# Redesigning a minibinder against a DUF1471 protein

The target, a DUF1471 domain-containing protein from Bacteroidota (possibly just one domain of it): MGDQLPASTQVDVYYAEKDVAKKYKVIGHIYTSTAVNANKVKEAILTKAKAVGADGVIILGIKTTGGGNEVETVQQADAIKYTKE

The starting 64-residue binder: DDFKKVFVFIPENGTEFILYMPRDDDDDGEYRAKVTVRRGGREETAYFRTEEEALRFVAEVLAQ

A model of the two together, with the target as the first chain:
Amino acid sequence: MGDQLPASTQVDVYYAEKDVAKKYKVIGHIYTSTAVNANKVKEAILTKAKAVGADGVIILGIKTTGGGNEVETVQQADAIKYTKE
Amino acid sequence: DDFKKVFVFIPENGTEFILYMPRDDDDDGEYRAKVTVRRGGREETAYFRTEEEALRFVAEVLAQ
């Protein structure tokens, strides 16, 4: 379906490299702010991944940076593009 | 400045894109997004009136 929903549902989400059944290549690394809740972060990743041409993302984990009262969290993911089909 | 980092994309060629959005959503500034591109030891920054324009710019640079 060529329809684009507001949540950018055309980008597949994986949580491990081994879960990707199709042949693919990593086209880049994504780091996004985790300012709200996990569902909002996932939607933000998908929107940006689609903008950079990804067919899917592999969610890698949350990192925290800084210390004390200035702790920031970022969500890491790999943007992938399917090859051969 | 009045922008915060919201998204970083690093394609496999080593270029780095950093997307910023206004720290305060009710900021009355002209620009609503900023993109910094780092490549070849250089850093270039461009400002955009919308996030859509900023993401389109990233896509265009990637297509080069």
């Amino acid at each position: 379906m060529g329809d684009q929903l507001p949540a950018s549902t055309q980008v597949d989400v994986y949580y491990a490299e081994k879960d990707v059944a199709k042949k693919y290549k990593v086209i880049g690394h994504i780091y996004t702010s985790t300012a709200v809740n996990a569902n909002k972060v996932k939607e933000a990743i998908l929107t940006k991944a689609k903008a950079v041409g990804a067919d899917g993302v592999i969610i890698l984990g949350i990192k925290t940076t800084g210390g004390g009262n200035e702790v920031e969290t970022v969500q890491q993911a790999d943007a992938i593009k399917y090859t051969k089909e | 400045d009045d922008f915060k980092k919201v998204f970083v994309f690093i394609p496999e060629n080593g270029t780095e894109f950093i997307l910023y959005m206004p720290r305060d959503d009710d900021d009355d500034g002209e620009y609503r997004a900023k993109v910094t591109v780092r490549r070849g030891g250089r850093e270039e920054t461009a400002y955009f009136r919308t996030e859509e324009e900023a993401l389109r710019f990233v896509a265009e640079v990637l297509a080069q």

The site combined a target strand, around I27 to S33, with a helix carrying K48, A51 and V52. The binder's first strand paired with that strand through backbone hydrogen bonds, while binder E51, L55 and L62 met the helix. All structures and effects here were computed, not measured by experiment.

Each step was made on, and compared with, the best design so far, called the template. Substitutions always refer to the binder.

## 1. F7H/L62R

F7H/L62R brought a large drop in predicted affinity, with no reliable bound model. F7 had packed against target I30 and K48, and L62 against target V52. Putting polar groups into both greasy contacts probably cost too much.

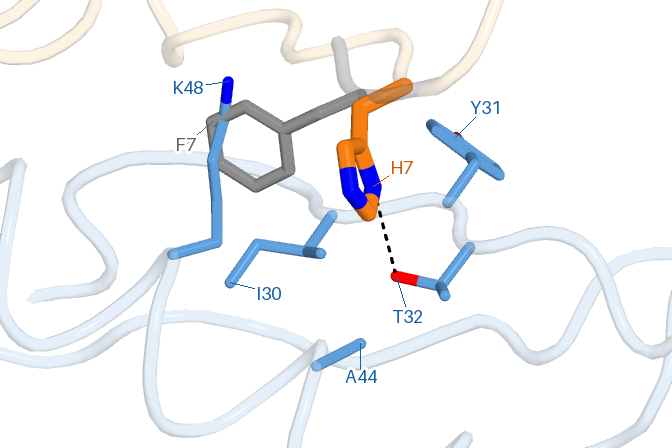
F7H near target I30, Y31 and K48, with the old side chain in gray, the new one in orange and target residues in blue. Here and below, any dashes link polar atoms that lie close in one sampled model; the discussion ignores those that don't recur across predictions.

## 2. F7Y/L62I

On this prediction, F7Y/L62I would weaken binding. Y7 still lay against target I30 and K48, and I62 against target V52, so the contacts did not explain the loss.

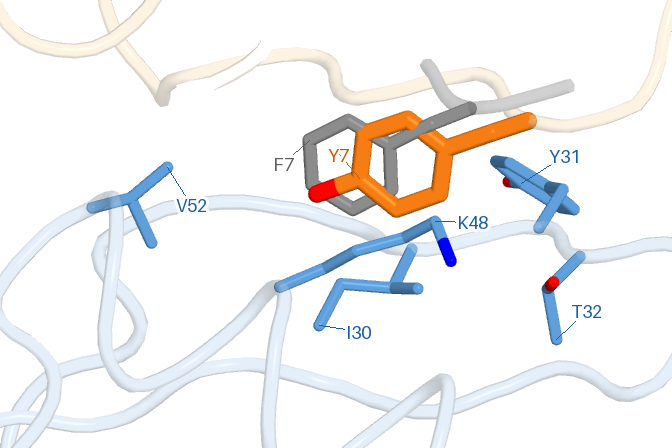
F7Y with target I30, K48 and V52.

## 3. F7I/V58I

In the F7I/V58I variant, predicted recognition of the target was far poorer, and the complex could not be modelled with confidence. Isoleucine may have been a poor stand-in for the flat ring on target I30 and K48. The extra bulk at helix position 58, which had only grazed target V52, could also have contributed.

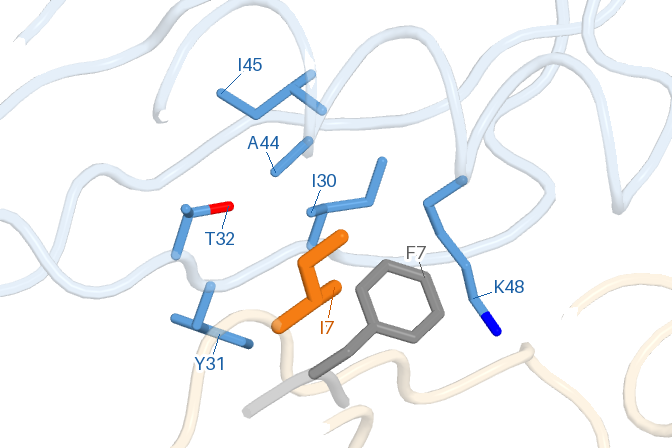
F7I with target I30, T32 and K48.

## 4. F9N/E12D

The F9N/E12D variant was predicted to bind about as well as the template, which stayed in place. N9 gave up the ring's packing on target G28, I30 and V52. D12 traded contacts with target V26, I27 and H29 for a salt bridge to target K25. The binder also shifted, with its V6 pairing with target Y31 instead of S33, so a different arrangement may have offset the losses.

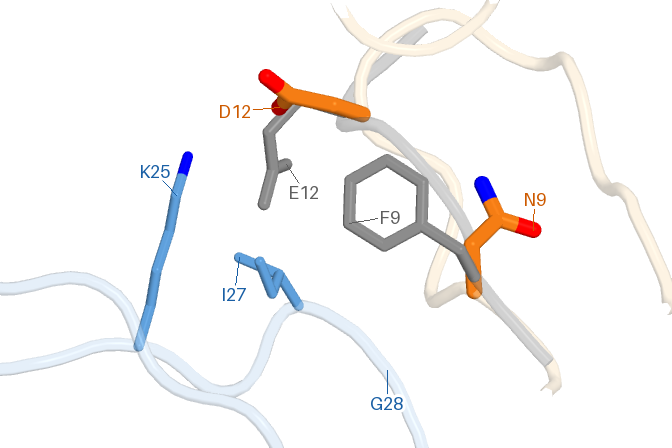
F9N/E12D with target K25, I27 and G28, the old binder laid onto the new pose.

## 5. P11A/A59S

Predicted affinity went up with P11A/A59S, which became the template. A59 had hardly reached target A51, whereas S59 hydrogen-bonded to its backbone. Position 11 still only brushed target I27 and G28, but binder F9 gained packing on target H29. Removing proline may have relaxed the strand, though either substitution could account for the gain.

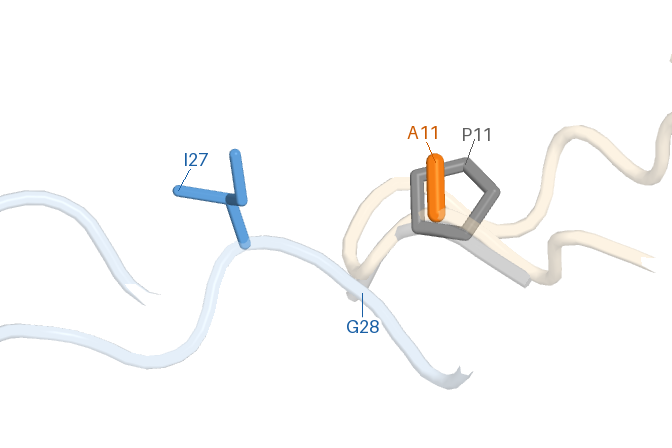
P11A with target I27 and G28.

## 6. E12S/E51Y

E12S/E51Y was expected to make binding weaker. In the loop, S12 kept the backbone pairing with target I27 but lacked glutamate's hydrogen bond to target H29. On the helix, Y51 reduced the salt bridge with target K48 to a hydrogen bond. Losing that charge pair was a plausible cause.

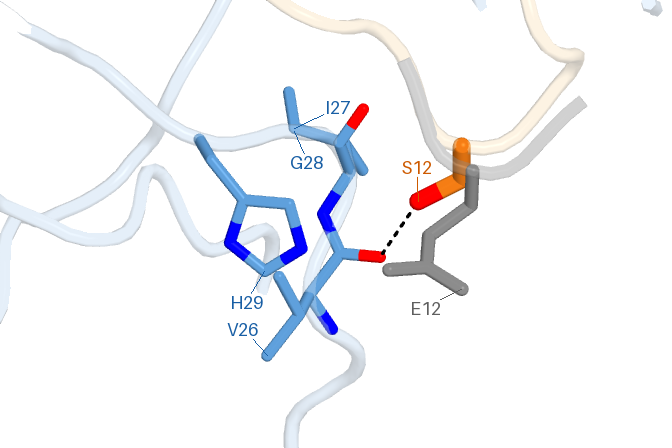
E12S with target V26, I27 and H29.

## 7. K5F/V8R

With K5F/V8R, modelled recognition was better, and both substitutions were carried forward. K5 had scarcely touched target S33, while F5 packed on S33 and V74, probably burying more nonpolar surface. R8 kept valine's backbone pairing and packing with target Y31. The gain came despite binder V6 losing a hydrogen bond to target T32.

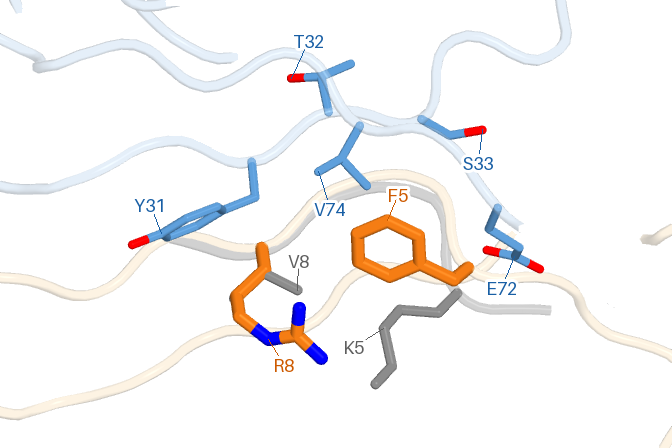
K5F/V8R with target Y31, S33 and V74.

## 8. F5W/L62A

For F5W/L62A, predicted binding came out about the same, and neither was kept. W5 extended the ring's packing to target Y31, T32 and E72, and hydrogen-bonded to target S33 and E72. The smaller A62 still met target V52. A gain at one site may have cancelled a loss at the other.

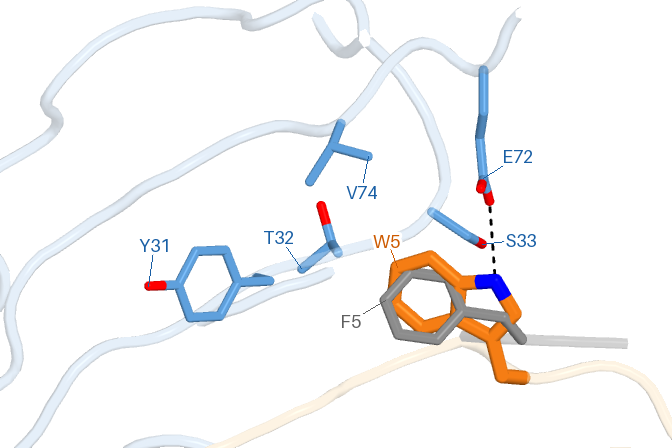
F5W with target Y31, S33, E72 and V74.

## 9. D1S/D25P

D1S/D25P raised predicted affinity and became the new template. Neither loop position held a steady contact with the target before or after, so the interface offered no explanation. A stiffer loop or reduced negative charge might have helped indirectly.

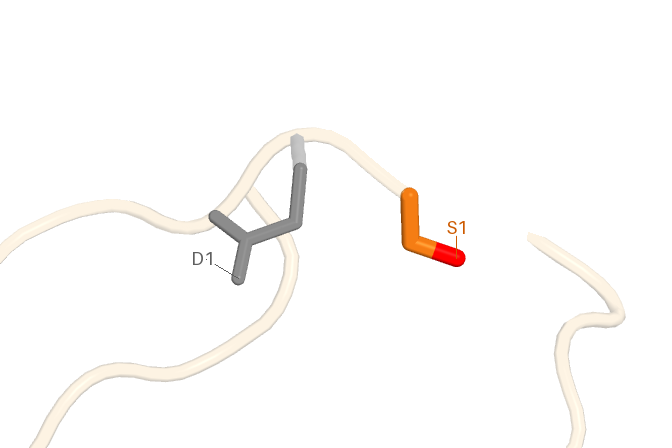
D1S, with the old binder laid onto the new pose and no target residue close enough to draw.

## 10. A11L/E51Y

By this calculation, A11L/E51Y would make binding much weaker, and no trustworthy pose emerged. Leucine may have crowded the strand beside target I27 and G28, while tyrosine again removed the charge that paired with target K48.

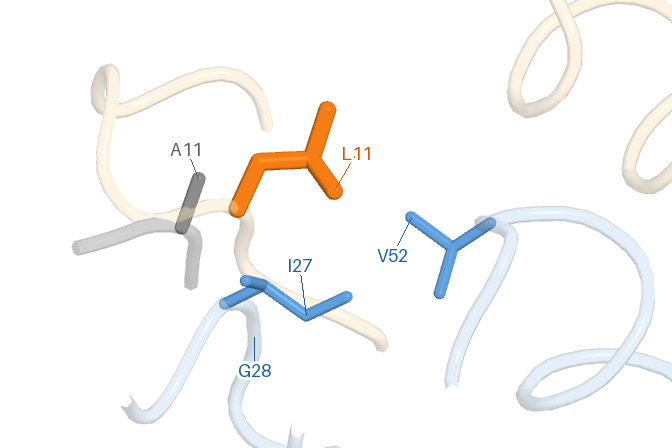
A11L with target I27, G28 and V52.

## 11. F7M/F48L

Predicted recognition was far poorer in the F7M/F48L variant. M7 kept target I30 and K48 and also reached T32 and A44, but binder E51 lost its salt bridge. Binder position 48, on the fourth strand, had no lasting target contact either way, so any effect there was probably on the fold. Touching more residues did not ensure a better design.

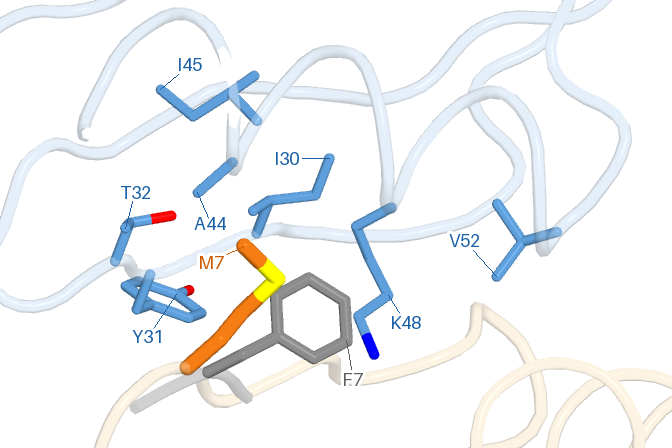
F7M with target I30, T32, A44 and K48.

## 12. F9Y/D27S

The F9Y/D27S variant was modelled as binding about equally well and was not adopted. Y9 preserved the packing on target G28, H29, I30 and V52 and added a hydrogen bond to the backbone of target I27. That bond may only have repaid the cost of taking the hydroxyl out of water. Binder loop position 27 still made no steady contact.

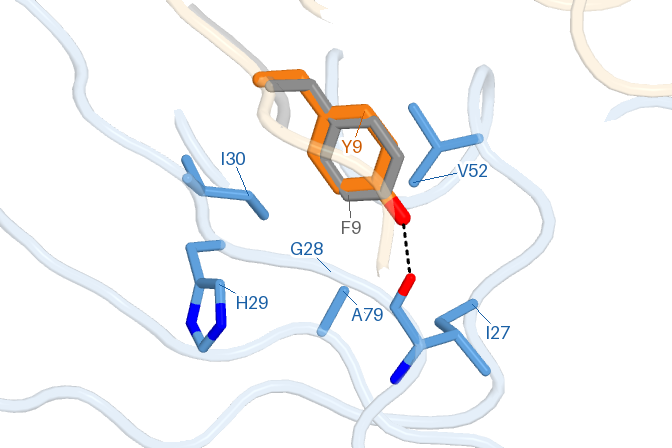
F9Y with target I27, G28, H29, I30 and V52.

## 13. A11L/L62K

Predicted affinity went down with A11L/L62K. L11 gained no real packing, and K62 still rested on target V52. However, binder E12 lost its backbone pairing with target I27, and binder S59 lost its bond to target A51. The longer side chains may have nudged this end of the interface apart.

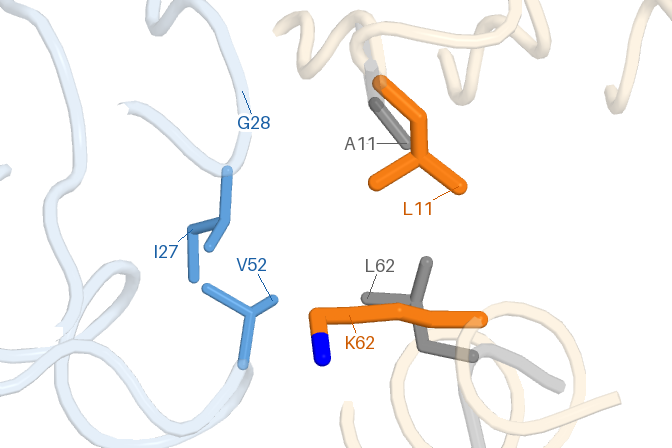
A11L/L62K with target I27, G28 and V52.

## 14. F7V/E51M

F7V/E51M was expected to weaken binding greatly. The short V7 touched target Y31 and T32 instead of I30 and K48, and the uncharged M51 lost steady contact altogether. Target K48 thus lost both the ring against its side chain and its acidic partner, which likely explained the drop.

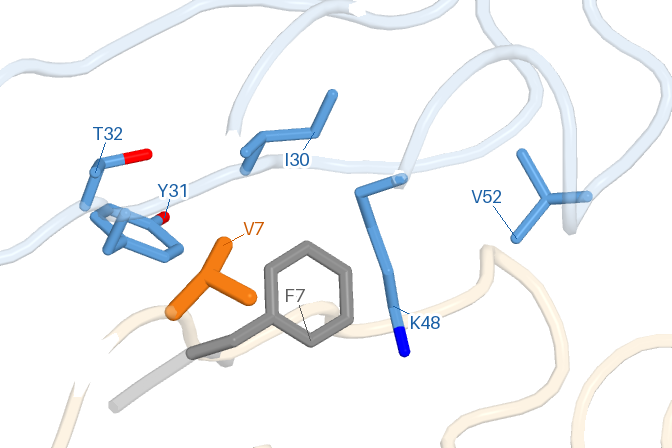
F7V with target I30, Y31, T32 and K48.

## 15. F5T/L55Q

In the F5T/L55Q variant, computed recognition was much poorer. T5 lost the ring's packing on target V74 and only skimmed S33. Q55 still met target A51, but set a polar amide against a methyl group. Both substitutions probably reduced hydrophobic burial.

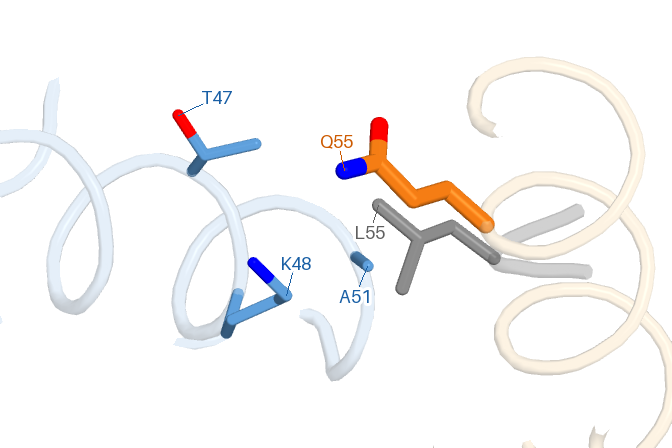
L55Q with target T47, K48 and A51.

## 16. R8Y/F9H

The R8Y/F9H variant was predicted to bind far worse, with no dependable model of the complex. R8 had lain against target Y31, and F9 across target G28 to I30 and V52. Histidine may have suited that largely nonpolar patch poorly, although N9 had been tolerated in a shifted pose, and Y8 could equally have been responsible.

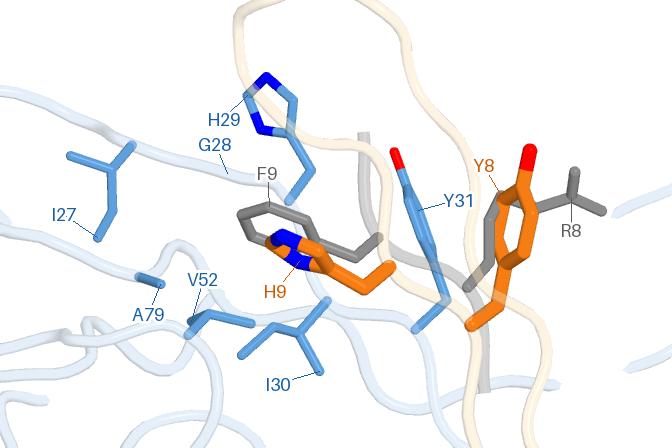
R8Y/F9H with target G28, H29, I30, Y31 and V52.

## 17. F9I/L55I

Predicted affinity fell steeply with F9I/L55I, and the binder could not be placed confidently. Both positions stayed hydrophobic, which suggested a problem of shape. I9 may not have covered target G28 as a flat ring did, and β-branched I55 may have fitted less well than leucine in the helix facing target A51.

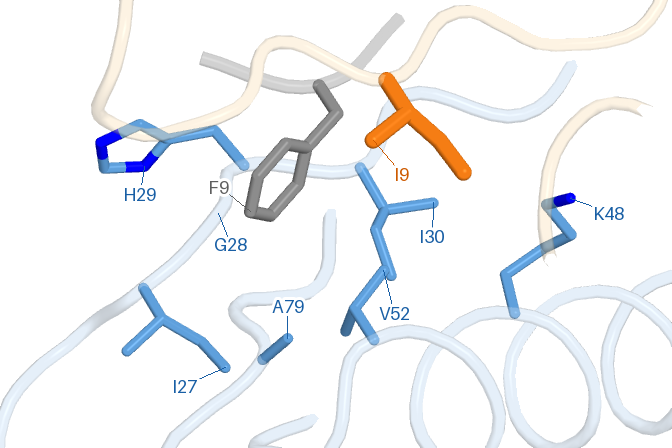
F9I with target G28, H29, I30 and V52.

## What the target wants

The best design came from step 9 and carried D1S/K5F/V8R/P11A/D25P/A59S. It had a confidently modelled interface and was predicted to bind far better than the start.

Its sequence: SDFKFVFRFIAENGTEFILYMPRDPDDDGEYRAKVTVRRGGREETAYFRTEEEALRFVSEVLAQ

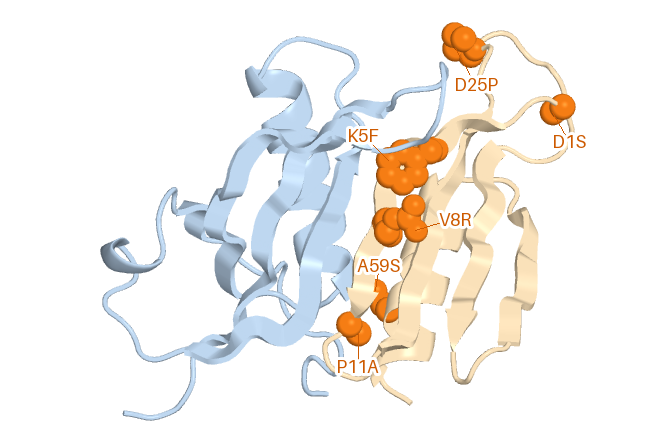
The final complex, with the target in pale blue, the binder in pale orange and side chains that differ from the start as orange spheres.

Substitutions always came in pairs, so preferences at single positions remain inferences. The predictions favored a binder strand paired with the target's backbone through V6, R8, I10 and E12, with aromatic side chains alongside. Binder position 5 suited F, or possibly W, against target S33 and V74. Position 7 suited F against target I30 and K48, and every variant replacing it fared worse. Position 9 suited F or Y over target G28 to I30 and V52.

On the binder's helix, the predictions favored an acidic E51 for target K48, L55 and the hydrogen-bonding S59 for target A51, and a nonpolar residue such as L62 for target V52. They argued against leucine's bulk at binder position 11, loss of the charge at 51, a positive charge at 62, and β-branched replacements for the strand's aromatic rings.